Researcher: The target is UPF0235 protein IB286_00140, from Gammaproteobacteria.

Target sequence: MSPYYRWQGEELQLFVHCQPGASKEEFAGQHGDRLKIRLRAAATEGQANKALISFLAKQFKVGKAEIELSSGAQSRQKTLKIKQPNRLPEELEITAP

Starting minibinder: DPERTPFEAALKSPELRARLAAAGFRLIVREKDGFYWIWLYDREEGRSVPVFRARFDGAPDAEAVRSLRKLLRRVAGTPAEREALRDLLRAQ

Structure prediction before any mutation:
């Protein structure tokens, strides 16, 4: 039902809208058809991408290597692929595949 | 709580996850409202189903214990027993 995710087998695709420079890292609801994520990291694209991957790895209980930033490295609108997530965060309306 | 500790250890066990994987299953957990909500992804069927829930903020109830024992028995069993598990999951 939620527009910000799609399963392809055991792989979870997330369509996110990143908000860097925030006071804390958190899921912040839906922004259009994307999941809004606040990050503390500065606006430099490398630091923001690294922080996003680290945040998602913690939330879905996977290693950082299991997360691929598939598009949007230079954009606030990003697409990520998470291989075989072990946990689905309480805050998100994601059903198991 | 001695009963809670062995149950939680079994639920989170890398050995259980490895046995499930060898049988073609992956355990997916959602933590919500004081419970682990347990889903089992069936790689042969290409989908997951809810299997049971287990309290993590108190002693596990009898249904959660029975469900874990049933899961452990099915993943240790013969191919016929694993197919029976898949049939049971399809009925949900």
């Amino acid at each position: 039902m939620s527009p910000y995710y799609r399963w392809q087998g055991e792989e979870l695709q997330l369509f996110v809208h990143c908000q860097p420079g925030a006071s804390k890292e958190e899921f912040a609801g839906q922004h259009g058809d994307r999941l809004k994520i606040r990050l503390r990291a500065a606006a430099t694209e490398g630091q923001a991408n690294k922080a996003l991957i680290s945040f998602l790895a913690k939330q879905f209980k996977v290693g950082k290597a299991e997360i691929e930033l598939s598009s949007g490295a230079q954009s606030r609108q990003k697409t990520l692929k998470i291989k075989q997530p072990n946990r689905l965060p309480e805050e998100l309306e994601i059903t198991a595949p | 709580d001695p009963e809670r500790t062995p149950f939680e250890a079994a639920l989170k066990s890398p050995e259980l996850r490895a046995r499930l994987a060898a049988a073609g299953f992956r355990l997916i957990v959602r933590e919500k409202d004081g419970f682990y909500w347990i889903w089992l992804y069936d790689r042969e069927e290409g989908r997951s189903v809810p299997v049971f829930r287990a309290r993590f903020d108190g002693a596990p109830d009898a249904e959660a214990v029975r469900s874990l024992r049933k899961l452990l028995r099915r993943v240790a069993g013969t191919p016929a027993e694993r197919e029976a598990l898949r049939d049971l999951l399809r009925a949900q």

Every structure and binding outcome here comes from computation rather than measurement.

The binder's Ser48 hydrogen-bonds to the backbone of target Pro97 through both its backbone and its side chain. What verdict would you give Ser48 to Asn?

Modeller: Unfavourable; predicted binding goes down. No reliable bound arrangement emerges. The longer amide probably fits poorly where the small hydroxyl reaches Pro97.

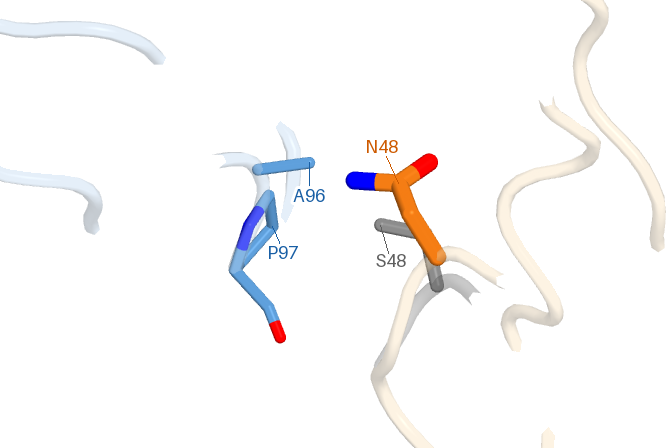
Ser48 to Asn near target Ala96 and Pro97, with the old side chain gray, the new one orange and target residues blue. The close-ups each come from a single predicted structure, whose polar contacts are dashed; some don't hold up in repeat predictions, and the text doesn't count them.

Researcher: Binder Tyr41 rests against target Glu10 and Pro97, and binder Arg43 forms a salt bridge with Glu10. Could Tyr41 to Asn with Arg43 to Glu weaken the interaction?

Modeller: Yes, it is predicted to, and the binder's placement becomes uncertain. Losing the ring or putting an acid near Glu10 could each be responsible.

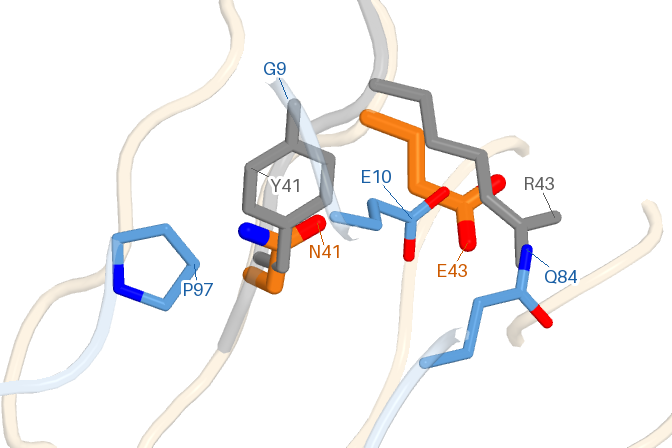
Tyr41 to Asn and Arg43 to Glu, overlaid on the earlier pose, near target Glu10 and Pro97.

Researcher: Binder Ile28 contacts target Leu88 and Pro97. Is Ile28 to Trp with Tyr41 to Trp a downgrade from the reference, our best design so far?

Modeller: Yes, a predicted downgrade, without a dependable pose. Two large rings may crowd Pro97, though neither can be blamed individually.

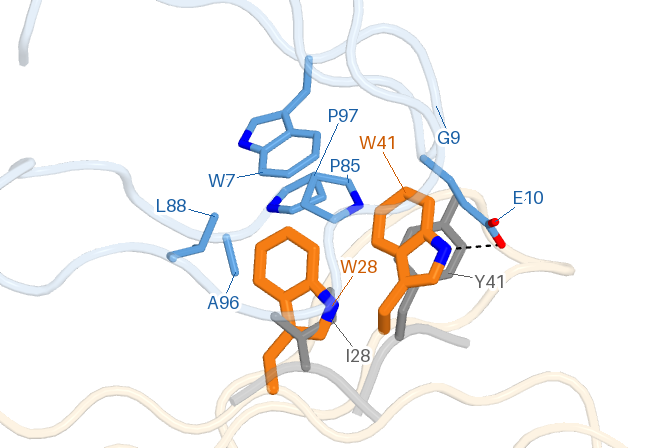
Ile28 to Trp and Tyr41 to Trp near target Glu10, Leu88 and Pro97.

Researcher: Binder Arg26 pairs with target Glu10 and bonds to the backbone of Gln84 and Pro85. Binder Arg30 bonds to the target backbone at Glu90 and Leu92. Would Arg26 to Lys with Arg30 to Gly bind more strongly or more weakly?

Modeller: Neither; predicted binding is comparable, so the reference stays. Lys26 touches Gln84 and hydrogen-bonds to target Asn86, while Gly30 only grazes target Leu88. A new backbone bond from binder Glu31 to Leu88 may help offset the losses.

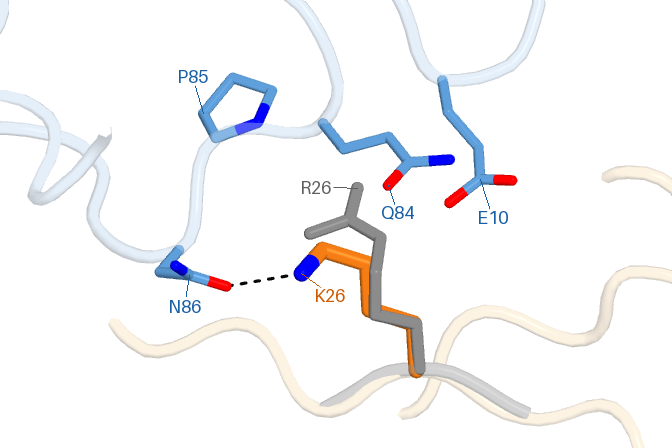
Arg26 to Lys near target Glu10, Gln84 and Asn86.

Researcher: Arg17, in the binder's second helix, just brushes target Asn86. What is your verdict on Arg17 to His?

Modeller: Neutral; computed binding is flat. Histidine also hardly reaches Asn86, which probably explains the indifference.

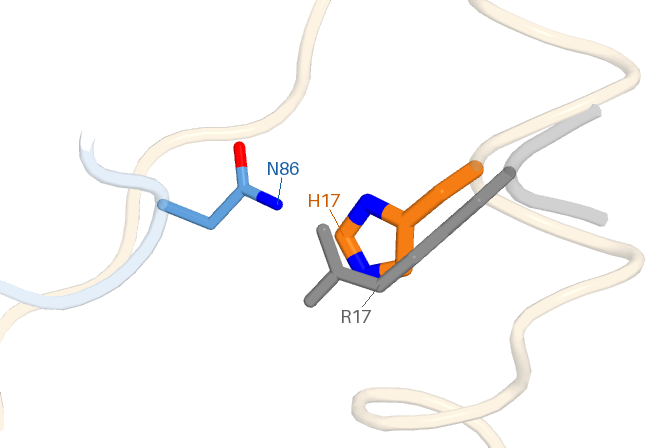
Arg17 to His near target Asn86.

Researcher: Binder Lys32 lies against target Glu90, whose backbone bonds to binder Arg30. Could Arg30 to Trp with Lys32 to Tyr weaken the interaction?

Modeller: Yes, weaker binding is expected, and no clear pose emerges. Swapping two flexible cations for rings may suit this acidic target loop poorly.

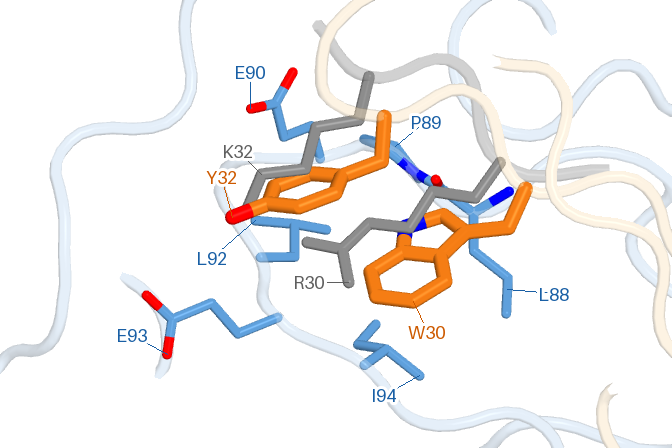
Arg30 to Trp and Lys32 to Tyr near target Glu90, Leu92 and Glu93.

Researcher: Is Arg43 to Gly with Ser48 to Tyr, at the contacts with target Glu10 and Pro97, a downgrade?

Modeller: Yes, a predicted downgrade, with the complex poorly defined. Glycine cannot form the salt bridge, and tyrosine may be too large beside Pro97.

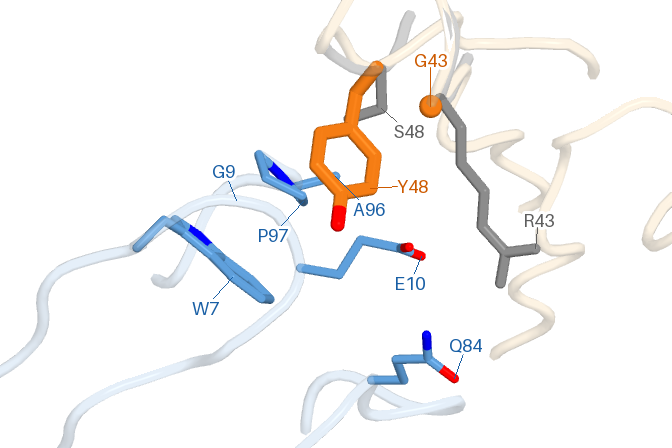
Arg43 to Gly and Ser48 to Tyr, overlaid on the earlier pose, near target Glu10 and Pro97.

Researcher: With Arg26 to Gln, at the contact with target Glu10, Gln84 and Pro85, is the binder stronger or weaker?

Modeller: Weaker in the prediction, with no trustworthy pose. Since the variant carrying lysine holds level, positive charge here probably matters.

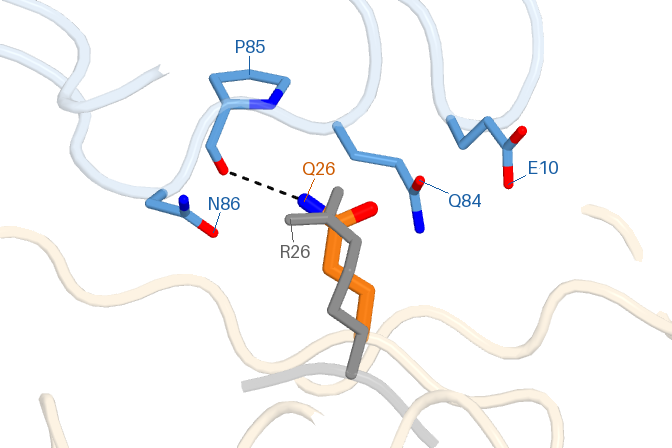
Arg26 to Gln near target Glu10, Gln84 and Pro85.

Researcher: Lys12, in the binder's first helix, has no consistent target contact, while Arg30 bonds to the target backbone. How do you judge Lys12 to Tyr with Arg30 to Ile?

Modeller: Very favourable; predicted binding rises sharply, and this becomes the reference. Tyr12 lies against target Lys61, Asn86 and Arg87, and Ile30 trades the backbone bonds for contact with target Leu88. The added packing plausibly helps, but the two contributions cannot be separated.

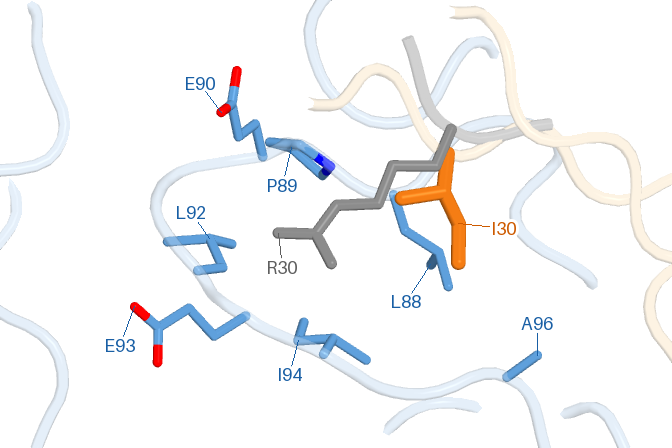
Arg30 to Ile near target Leu88, Glu90 and Leu92.

Researcher: Binder Arg17 now rests on target Asn86, as Tyr12 does. Could Tyr12 to Glu with Arg17 to Thr weaken the interaction?

Modeller: Yes, it is modelled as weaker. Glu12 forms a salt bridge with target Arg87, while Thr17 has no lasting contact. The charge pair apparently fails to make up for the lost packing.

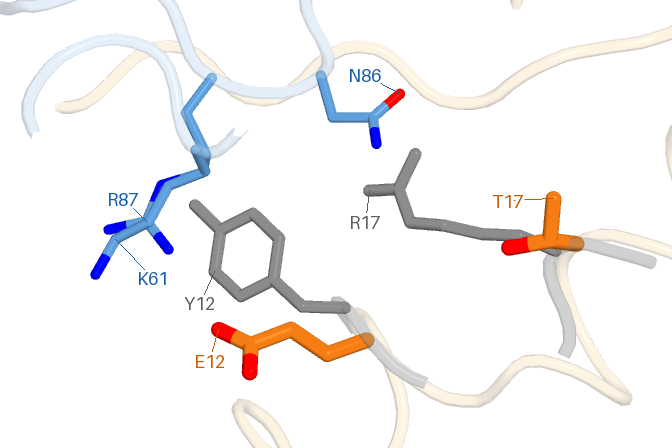
Tyr12 to Glu and Arg17 to Thr near target Lys61, Asn86 and Arg87.

Researcher: Binder Glu31 forms a salt bridge with target Arg87, and binder Ser48 still holds target Pro97. Is Glu31 to Phe with Ser48 to Pro a downgrade?

Modeller: Yes, a large predicted downgrade, leaving the pose unresolved. Phenylalanine has no charge, and proline lacks both the hydroxyl and the backbone NH, so either could contribute.

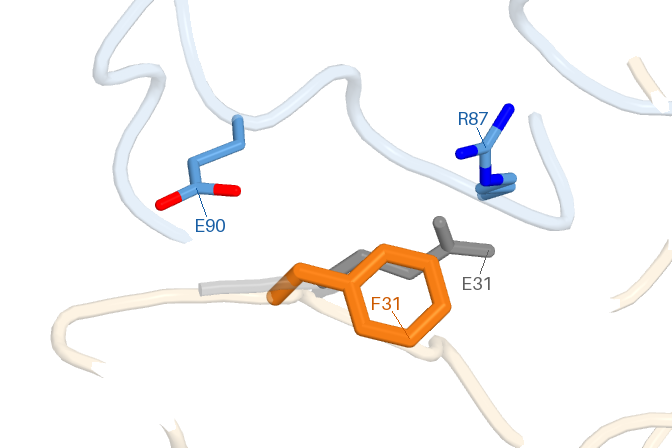
Glu31 to Phe near target Arg87 and Glu90.

Researcher: Binder Tyr12 covers target Lys61, Asn86 and Arg87, while binder Arg47 skims target Pro97. Would Tyr12 to Glu with Arg47 to Tyr be stronger or weaker?

Modeller: Weaker, as computed. Glu12 pairs with Lys61 this time, and Tyr47 remains peripheral. Both Glu12 variants fall behind, suggesting that this patch prefers a ring despite its positive charge.

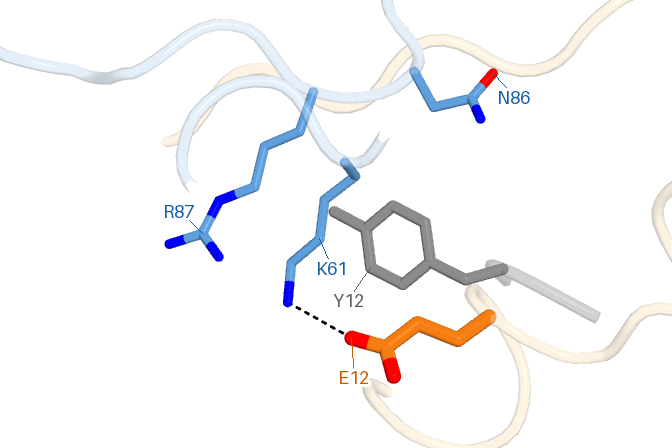
Tyr12 to Glu near target Lys61, Asn86 and Arg87.

Researcher: Phe56, in a binder loop, makes no regular contact with the target. What verdict does Phe56 to Arg get?

Modeller: Favourable; predicted binding goes up, and the reference now carries Arg56. It only just reaches target Glu90, and binder Arg26 gains a hydrogen bond to target Asn86. Charge attraction may help, though so faint a contact explains little.

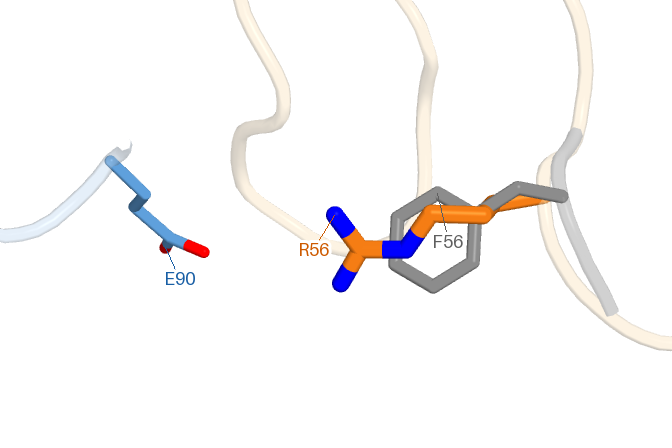
Phe56 to Arg near target Glu90.

Researcher: Could Arg43 to Glu with Ser48 to Asn, where the binder meets target Glu10 and Pro97, weaken the interaction?

Modeller: Yes, severely in the prediction, and no convincing pose remains. Repulsion from Glu10 may add to the cost already seen for Asn48 alone.

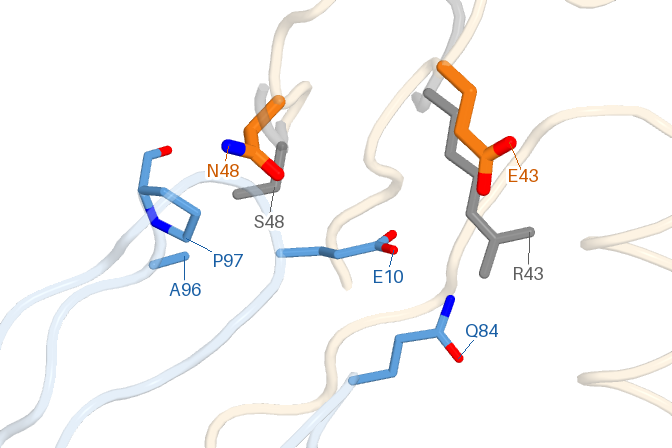
Arg43 to Glu and Ser48 to Asn near target Glu10 and Pro97.

Researcher: Should Glu31 to Tyr with Ser48 to Ile, at the contacts with target Arg87 and Pro97, count as a downgrade?

Modeller: Yes, a steep predicted one, with uncertain placement. Again an acid and a hydroxyl disappear together, and either loss may matter.

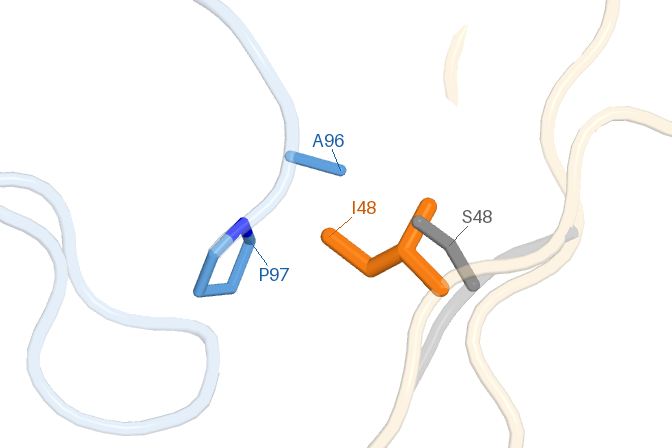
Ser48 to Ile near target Ala96 and Pro97.

Researcher: Binder Ile28 still sits on target Leu88 and Pro97, and binder Arg43 on target Glu10. Would Ile28 to Trp with Arg43 to His be stronger or weaker?

Modeller: Much weaker, as modelled. Trp28 leaves Leu88 and touches target Trp7, Glu10, Gln84, Pro85 and Pro97. His43 has no stable contact, and binder Tyr12 loses its whole patch. The bulky ring may shift the binder, gaining local contacts at the expense of distant ones.

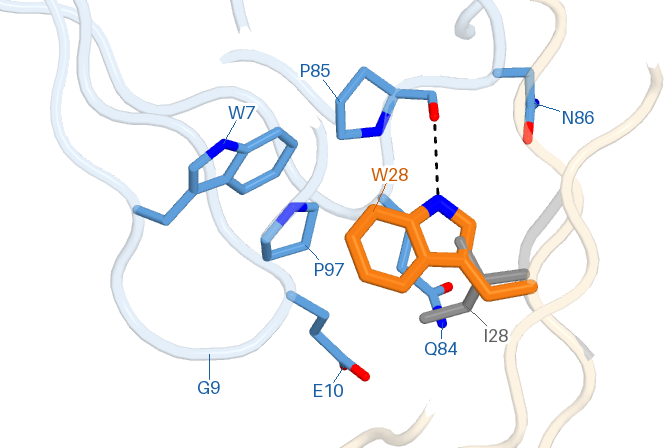
Ile28 to Trp, with the old binder overlaid on the new pose, near target Trp7, Glu10, Gln84, Pro85 and Pro97.

Researcher: Binder Ile30 touches target Leu88, and binder Tyr41 touches target Glu10 and Pro97. What is your verdict on Ile30 to Arg with Tyr41 to Trp?

Modeller: Favourable; computed binding goes up, and both enter the reference. Arg30 keeps the Leu88 contact, forms a salt bridge with target Glu93 and bonds to the backbone of target Ile94. Trp41 keeps the old packing, reaches target Gly9 and hydrogen-bonds to Glu10. Binder Arg56 now pairs with target Glu90, although binder Arg43 lets go of Glu10. The new polar contacts plausibly outweigh that loss, but neither replacement earns sole credit.

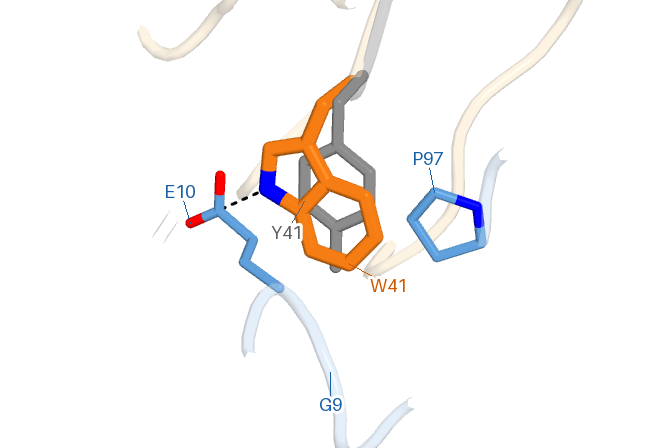
Tyr41 to Trp near target Gly9, Glu10 and Pro97.

Researcher: Could Arg30 to Lys, at that contact with target Leu88, Glu93 and Ile94, weaken the interaction?

Modeller: Unlikely; it is expected to stay similar, and the reference keeps arginine. Lys30 lacks the salt bridge but touches Leu88 and bonds to the target backbone at Leu92 and Ile94, which may compensate.

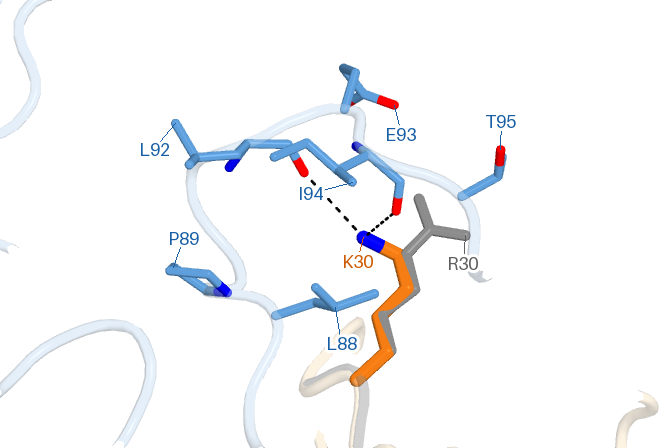
Arg30 to Lys near target Leu88, Leu92, Glu93 and Ile94.

Researcher: Binder Arg26 links target Glu10, Gln84, Pro85 and Asn86. Is Arg26 to Glu a downgrade?

Modeller: Yes, a major predicted downgrade, with no reliable pose. Glu10 probably repels the acid, consistent with the lysine and glutamine variants.

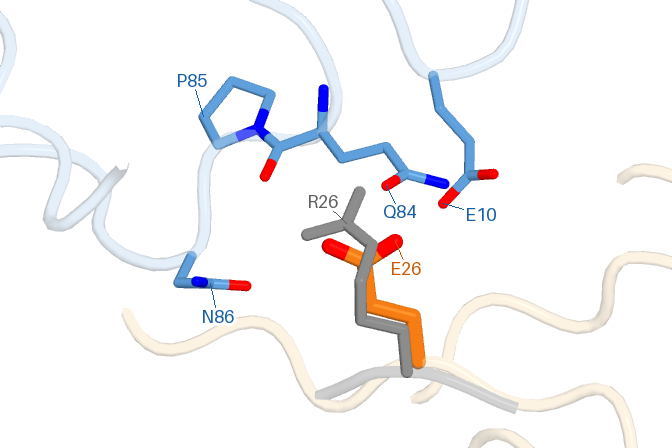
Arg26 to Glu, overlaid on the earlier pose, near target Glu10, Gln84, Pro85 and Asn86.

Researcher: Which design ranks highest overall?

Modeller: The one carrying Lys12 to Tyr, Tyr41 to Trp and Phe56 to Arg, with Arg30 as at the start. It is predicted to bind far better than the starting design, with a confidently modelled interface.

Its sequence: DPERTPFEAALYSPELRARLAAAGFRLIVREKDGFYWIWLWDREEGRSVPVFRARRDGAPDAEAVRSLRKLLRRVAGTPAEREALRDLLRAQ

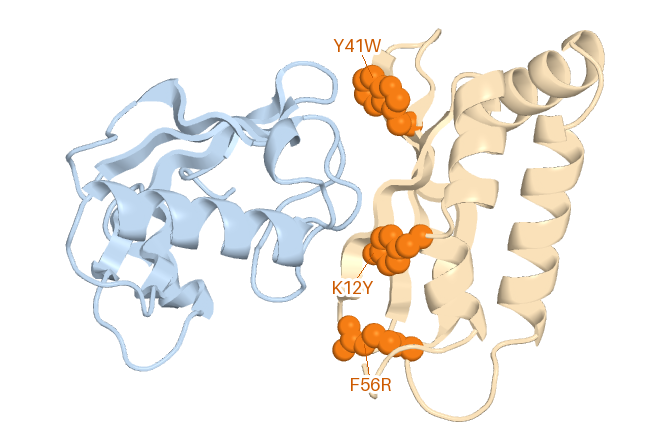
The final complex, with the target pale blue, the binder pale orange and side chains that differ from the start as orange spheres.

Researcher: What does this target want from a binder?

Modeller: The predictions favour a binder strand running along a target loop, with Val29 and Glu31 making backbone bonds across target Asn86 and Leu88. On that strand they favour a cation at position 26 facing target Glu10, a modest hydrophobic residue at 28 on Leu88, and probably an acid at 31 facing target Arg87. Position 30 is more forgiving, with arginine and lysine comparable.

Around the strand, they favour aromatic rings at binder positions 12 and 41, a small serine at 48 bonded to target Pro97, and arginine at 56 near target Glu90. They argue against losing the positive charge at 26 or replacing Ser48. Acids at 12 or 43, tryptophan at 28 and rings at 30 to 32 also look best avoided, though that evidence comes only from paired replacements.